# Fitting an antibody to a Moraxella DUF2218 protein

An arginine extends from one helix of a DUF2218 domain-containing protein from Moraxella, with histidines and oily side chains nearby. Our starting antibody Fv meets it with a tyrosine and a glutamate.

The target, possibly one domain of a longer protein: MPKTTIQTNQAARIAKRLTNHFKHKVTVTKTDMGYFVNMAGADVTFTPTDNELHIEYVRNESTDSPERPYDEERLRFVITDHLDRMAGETFEYHWSE

The starting design: VH: QVQLQESGAEVMKPGASVKISCKATGYSITRSYMEWMKQRPGGGLEYIGEIHLGFFMAYYNEKFKGKATFTADTSSNTAYMQLSSLTSEDSAVYYCARRTVSSHYWGQGTTLTVSS VL: DIELTQSPATLSVTPGDSVSLSCRASQSVSDFLHWYQQKSHEPPRLLIKYANRLQSGIPSRFSGSGSGTDFTLSINSVETEDFGMYFCGQSEYEPHTFGGGTKLEIK

Structure prediction before any mutation:
Amino acid sequence: MPKTTIQTNQAARIAKRLTNHFKHKVTVTKTDMGYFVNMAGADVTFTPTDNELHIEYVRNESTDSPERPYDEERLRFVITDHLDRMAGETFEYHWSE
Amino acid sequence: QVQLQESGAEVMKPGASVKISCKATGYSITRSYMEWMKQRPGGGLEYIGEIHLGFFMAYYNEKFKGKATFTADTSSNTAYMQLSSLTSEDSAVYYCARRTVSSHYWGQGTTLTVSS
Amino acid sequence: DIELTQSPATLSVTPGDSVSLSCRASQSVSDFLHWYQQKSHEPPRLLIKYANRLQSGIPSRFSGSGSGTDFTLSINSVETEDFGMYFCGQSEYEPHTFGGGTKLEIK
């Protein structure tokens, strides 16, 4: 399961901004630990803590777009681009399995 | 070296539709949102909305729902905004734009005049 | 929608004067408030991003301050190329919104 973690003491606020932004565009579900977002072809989880924001996703072929083939690099870029925009700063991302 | 080149000025009659283009160079429009703004004479700026063309994620300001429609041709790296059912209230300069953390890139503007 | 109220509407100054332009938000926009300059027949140009960060290529006589609801753009020793319109804009909430502008004109 691909995941990345950013170091921030604003994790809850960034996640809240992300949900306000995404909920006009895609399905967002609040969970006990954070937020679950249904992107076309992947399900993404955002988990804020006091000093970190944890991001992970899993492939979901049942939600693939017939018009746009799944592209993992594009998904990662969309996630990180949105995170930077909602934080107002550029983070360095390291994805691990 | 991001640049946004908009289509030329338009003069239209009430009730018509118009399609404004925004050709991007220096990046792929599928990787980012394209924003659209309206500026009437006298200077007021209004945010029409934005679209992420990589995931077809669009937001329209409530004021412009039913008026504006965002599309694109990704093969030419060009975004479009269509304005329908034109009235004199639609006479304005229209901008496309791309905001990043480091900058805010704007097209040169497209002047639309709607007159009977 | 977040209303941004700019004051004064017009500011008449002589080159060399120092000035401050105000932008007040109807609720907190944190530091997601940006300042733009617009000259006749041109698109807006970003001057200050995120309340107080000077945009690359903008002269250091421009500065921004504030957070939350009250923001200020300062111009130290106005130069002749600085005359024009100044807008604030917020990107904390959708729809993004802009102030009505302040016209900086020669006295």

Every structure and effect on binding here comes from a prediction model, not a laboratory test. Binder residues are marked VH or VL and numbered sequentially along each chain; unmarked residues are the target's. Each candidate is built on the running best and compared with it.

## VH Phe55 to Leu and VL Phe32 to Tyr

What happens when two phenylalanines change together? Predicted binding is sharply reduced, and no reliable pose emerges. In the starting design, VH Phe55 nestles among Met39, Arg74, Leu75 and Val78, while VL Phe32 lies against Arg17 and Met86. Either the smaller leucine or the added hydroxyl could be responsible.

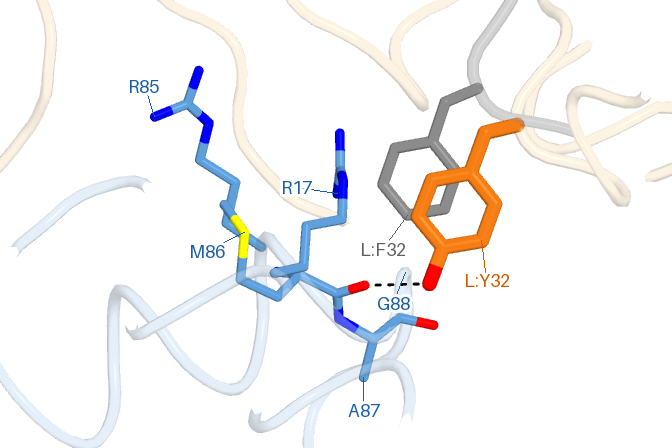
VL Phe32 to Tyr near Arg17 and Met86, with the old side chain gray, the new one orange and target residues blue. Throughout, dashed lines are the polar contacts of just the one model drawn; the text follows the consensus of the predictions, so the two can differ.

## VH Phe55 to Asn

Can a small polar side chain take this CDR-H2 position? Predicted binding is greatly reduced, again without a trustworthy pose. This edit stands alone, suggesting that the largely oily patch around Met39, Leu75 and Val78 needs a large hydrophobic partner.

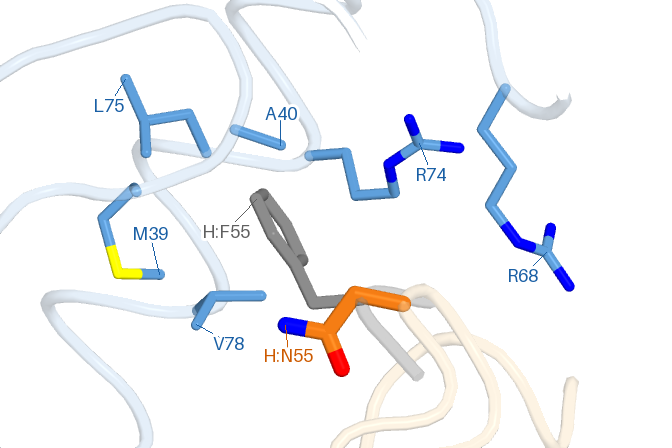
VH Phe55 to Asn, laid onto the earlier pose, near Met39, Arg74, Leu75 and Val78.

## VL Ser30 to Asp

What does a negative charge do in CDR-L1? It improves predicted binding. The serine hydrogen-bonds to Arg13, whereas the aspartate forms salt bridges with both Arg13 and Arg17. These arginines sit one helical turn apart, conveniently spaced for a single carboxylate. This candidate becomes the running best.

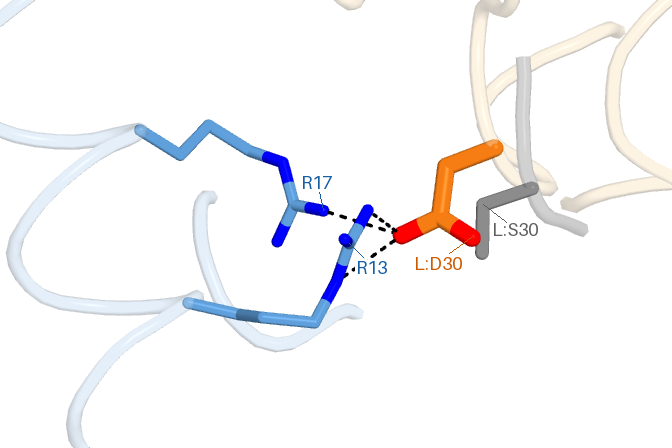
VL Ser30 to Asp beside Arg13 and Arg17.

## VL Asp30 to Asn and VL Phe32 to Pro

How does this loop fare with an amide and a proline? Predicted binding is much reduced. The asparagine rests on Arg13 but makes neither salt bridge, and the proline only grazes the two arginines, giving up Met86. VL Asp31 picks up a salt bridge to Arg13, apparently too little to compensate. Either edit, or both, may carry the cost.

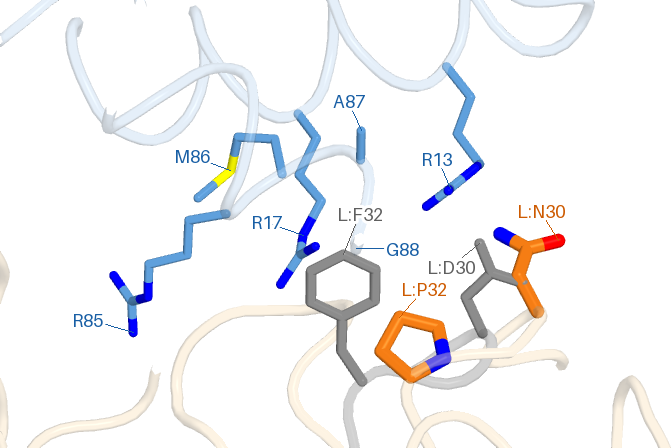
VL Asp30 to Asn and VL Phe32 to Pro, with Arg13, Arg17 and Met86.

## VH Arg31 to Gly

Does this CDR-H1 side chain matter? Without it, predicted binding is reduced. The arginine packs against Phe77, while glycine merely brushes Phe77 and Asp81. The long side chain probably helps by covering the target's ring.

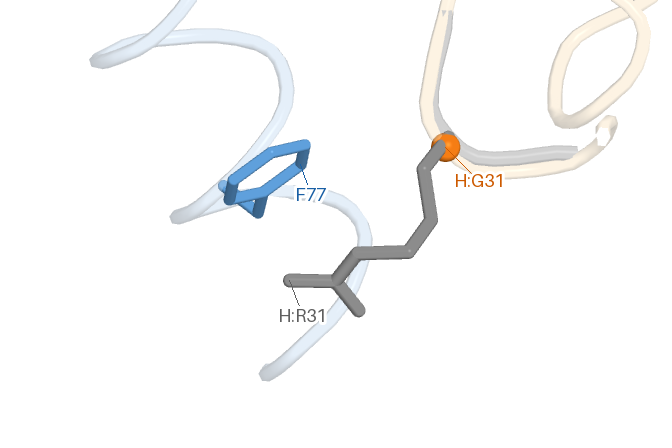
VH Arg31 to Gly beside Phe77.

## VH Tyr33 to Arg and VL Glu94 to Gly

What follows from adding a positive charge and removing a negative one? Predicted binding is heavily reduced, and the pose shifts. The tyrosine hydrogen-bonds to His21 and His82 and packs on Lys25 and Arg85. Its replacement pairs with Asp81 but sits close to the like-charged Arg85. The glycine gives up a salt bridge to Lys25, and VH Phe55 slips off Met39. Repulsion may contribute, though neither edit is isolated.

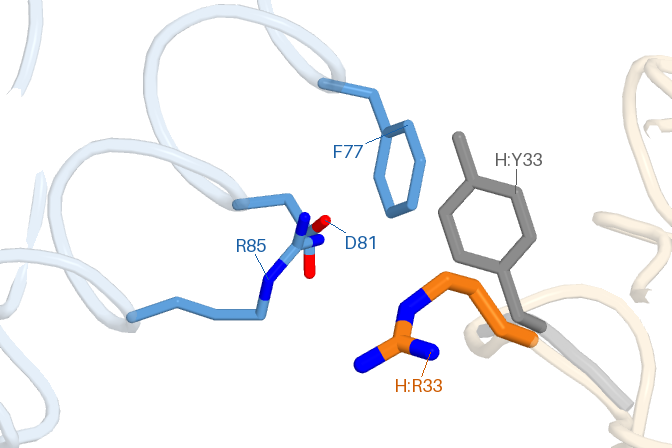
VH Tyr33 to Arg, with the old binder laid onto the new pose, near Phe77, Asp81 and Arg85.

## VH Tyr33 to Gln

And a neutral, polar residue at the same position? Predicted binding is essentially unchanged. Glutamine trades the tyrosine's wider contacts for packing and a hydrogen bond on Arg85. VH Glu50 now bonds to His21 and VH His52 to Asp81, while VL Glu94 loses its bridge to Lys25. Gains and losses seem to balance, and the tyrosine stays.

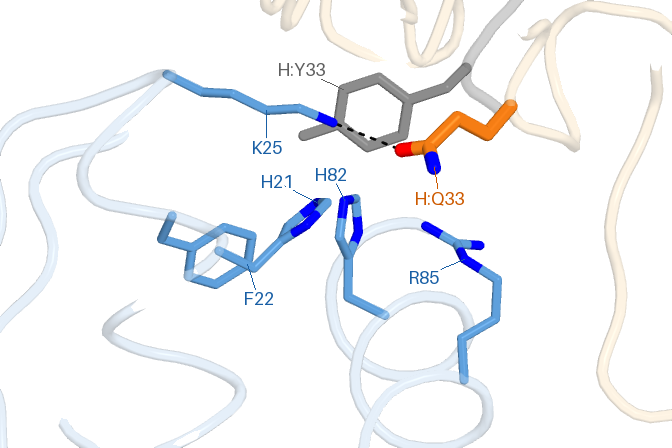
VH Tyr33 to Gln among His21, Lys25, His82 and Arg85.

## VL Arg53 to Gln

Can glutamine stand in for arginine in CDR-L2? The model predicts strongly reduced binding. Arginine hydrogen-bonds to the backbone of Gly88, in a target loop, whereas glutamine finds no lasting contact. It can donate hydrogen bonds too, but probably lacks the reach.

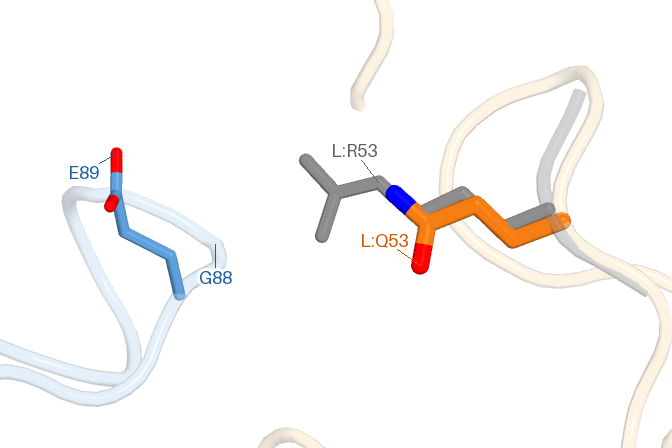
VL Arg53 to Gln near Gly88 and Glu89.

## VH His52 to Tyr

Is there room for a longer aromatic in CDR-H2? Predicted binding is improved. Histidine packs only on Val78; tyrosine keeps that contact, adds His82 and hydrogen-bonds to Asp81. A ring tipped with a hydroxyl appears to suit this mixed oily and polar helix face. VH Phe55 also gains Ala40, and VL Glu94 gains His24. The edit joins the running best.

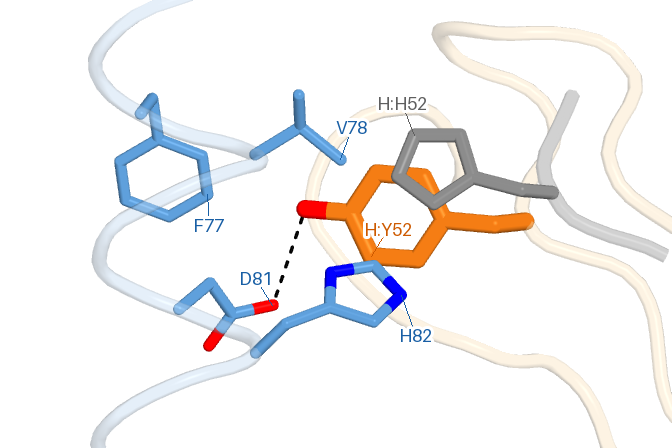
VH His52 to Tyr against Val78, Asp81 and His82.

## VH Ser102 to Asp

Does an acid in CDR-H3 make a difference? Predicted binding stays about level. Neither residue holds a contact with the target, so the charge seems to have no partner. The serine remains.

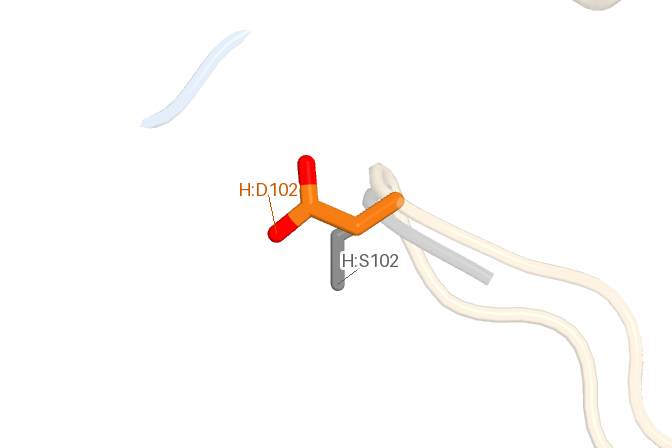
VH Ser102 to Asp, with no target residue close enough to draw.

## VH Glu35 to Asn and VH Ala58 to Thr

What about two residues at the margins of contact? Together the edits leave predicted binding much as it is. The asparagine loses a faint touch on Arg85, and threonine skims His24 and Lys25 just as alanine does. Neither edit is kept.

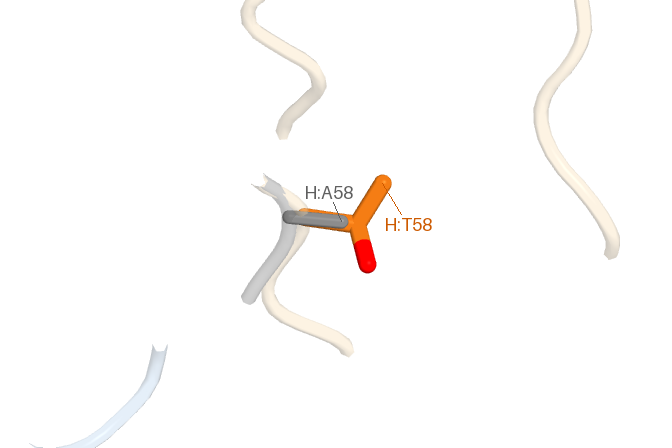
VH Ala58 to Thr, with no target residue near enough to show.

## VL Glu92 to Tyr

Can a ring replace an acid in CDR-L3? Predicted binding is reduced. Tyrosine still packs on Arg17 and makes a backbone hydrogen bond with it, but the glutamate's salt bridge is gone, as is the one from VL Asp30 to Arg17. Despite extra packing by VL Phe32, this arginine seems to prefer charged partners.

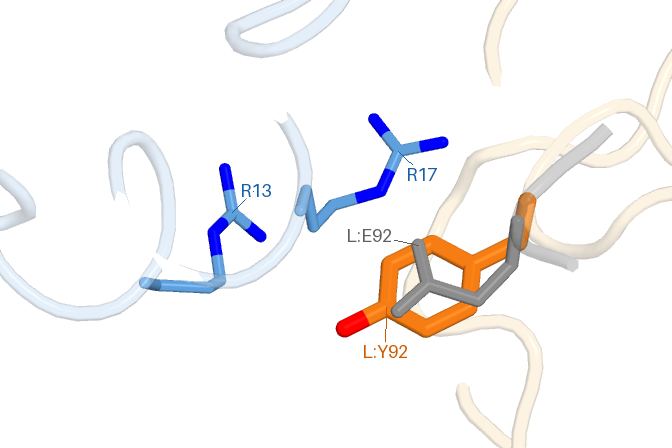
VL Glu92 to Tyr beside Arg13 and Arg17.

## VH Phe56 to Trp and VL Glu94 to Leu

How do a bigger ring and a hydrophobic swap combine? The pair improves predicted binding. The tryptophan lies against Arg68, where the phenylalanine in the running best touches Glu67. Leucine keeps the packing on His21 and His24 but gives up a hydrogen bond to His21 and the salt bridge to Lys25, which gains a hydrogen bond from VH Tyr33. Tryptophan often stacks well on arginine, but the credit cannot be divided. Both edits enter the running best.

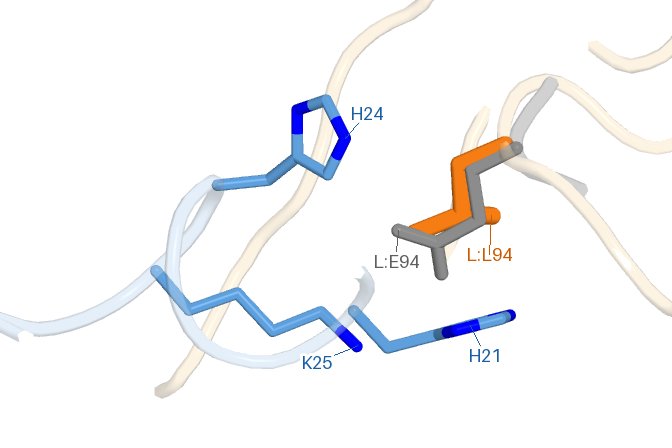
VL Glu94 to Leu near His21, His24 and Lys25.

## VH Tyr59 to Phe

Does this hydroxyl count? Predicted binding hardly moves. Phenylalanine still rests on His24 and adds Lys25, so the ring appears sufficient. Nearby, VH Tyr33 loses hydrogen bonds while VH Tyr52 gains some. The edit is not carried forward.

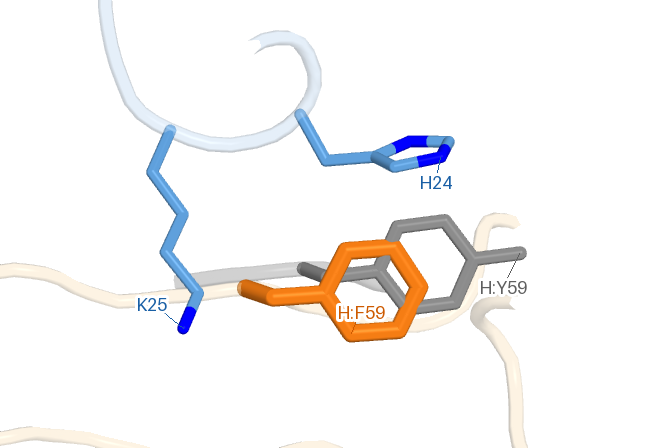
VH Tyr59 to Phe beside His24 and Lys25.

## VH Tyr33 to Phe and VH Met57 to Ala

What if a hydroxyl and a long side chain go at once? Binding is predicted to be severely reduced, with no dependable pose. Phenylalanine cannot make the tyrosine's hydrogen bonds to Lys25 and His82, and alanine is probably too short to span Phe22, Lys25, Val26 and Met39 as methionine does. The earlier tolerance of glutamine at VH position 33 casts suspicion on the lost methionine, but does not settle it.

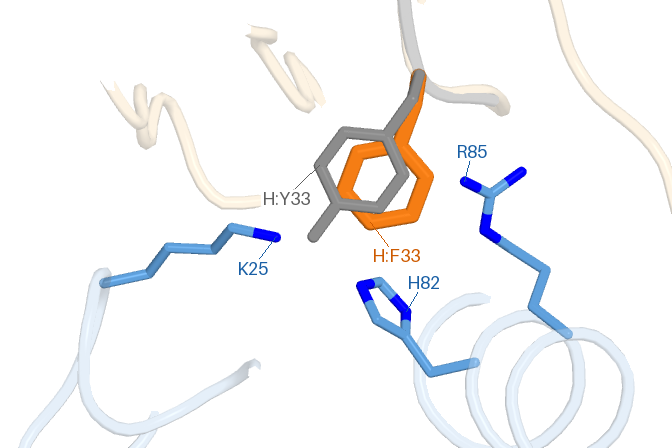
VH Tyr33 to Phe, laid onto the earlier pose, near Lys25, His82 and Arg85.

## VH Arg99 to Ala

What comes of separating two like charges? Predicted binding is about the same. The CDR-H3 arginine sits near Arg85, while alanine makes no stable contact. Any repulsion is apparently minor, and the arginine stays.

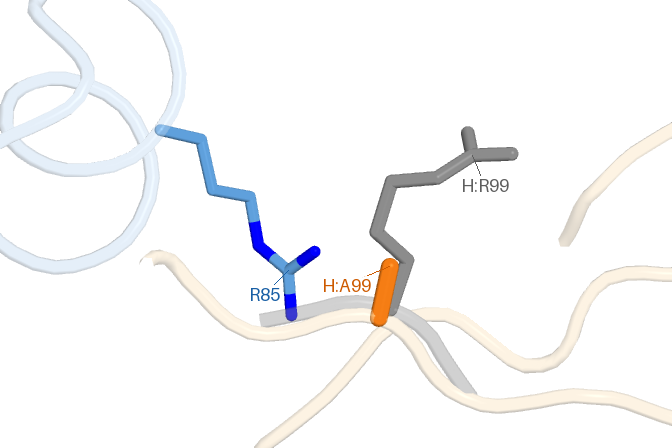
VH Arg99 to Ala near Arg85.

## VH Tyr52 to Trp and VL Arg53 to Tyr

How do two new aromatics fare? Predicted binding is markedly reduced, by a wide margin. Tryptophan keeps the packing on Val78, Asp81 and His82 but loses the hydrogen bond to Asp81. The new tyrosine loses hold of Gly88, and VH Tyr33 drops its hydrogen bonds, despite a few new contacts elsewhere. The earlier glutamine result suggests that losing VL Arg53 could explain much of this, leaving tryptophan's own effect unknown.

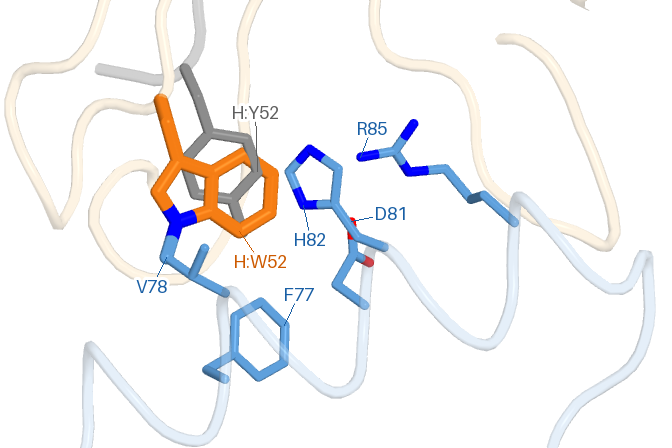
VH Tyr52 to Trp with Val78, Asp81 and His82.

## The overall best design

The best design carries VL Ser30 to Asp, VH His52 to Tyr, VH Phe56 to Trp and VL Glu94 to Leu. Its predicted binding is greatly improved over the start, and its interface is modelled with confidence.

Its sequence: VH: QVQLQESGAEVMKPGASVKISCKATGYSITRSYMEWMKQRPGGGLEYIGEIYLGFWMAYYNEKFKGKATFTADTSSNTAYMQLSSLTSEDSAVYYCARRTVSSHYWGQGTTLTVSS VL: DIELTQSPATLSVTPGDSVSLSCRASQSVDDFLHWYQQKSHEPPRLLIKYANRLQSGIPSRFSGSGSGTDFTLSINSVETEDFGMYFCGQSEYLPHTFGGGTKLEIK

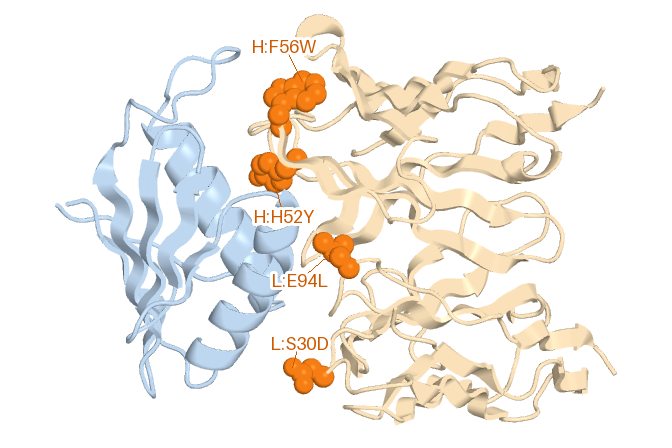
The final complex, with the target pale blue, the binder pale orange and side chains that differ from the start as orange spheres.

## What this target wants

The predictions favor acids at VL positions 30 and 92, facing Arg13 and Arg17, and an arginine at VL position 53 to reach the Gly88 backbone. Along the helix bearing Phe77 to His82, they favor a long side chain at VH position 31 and a tyrosine at VH position 52 that both packs and hydrogen-bonds.

The oily patch around Met39 calls for phenylalanine at VH position 55, and probably methionine at VH position 57. VH Trp56 and VL Leu94 are favored as a pair. VH position 33 accepts tyrosine or glutamine, both neutral hydrogen bonders, and VL Phe32 is safest left alone, although it is never changed by itself.

The changes to avoid are shrinking the hydrophobic anchors, removing the acids opposite the arginine pair and giving up the bond to Gly88. Edits at the fringe, such as VH positions 99 and 102, make little predicted difference.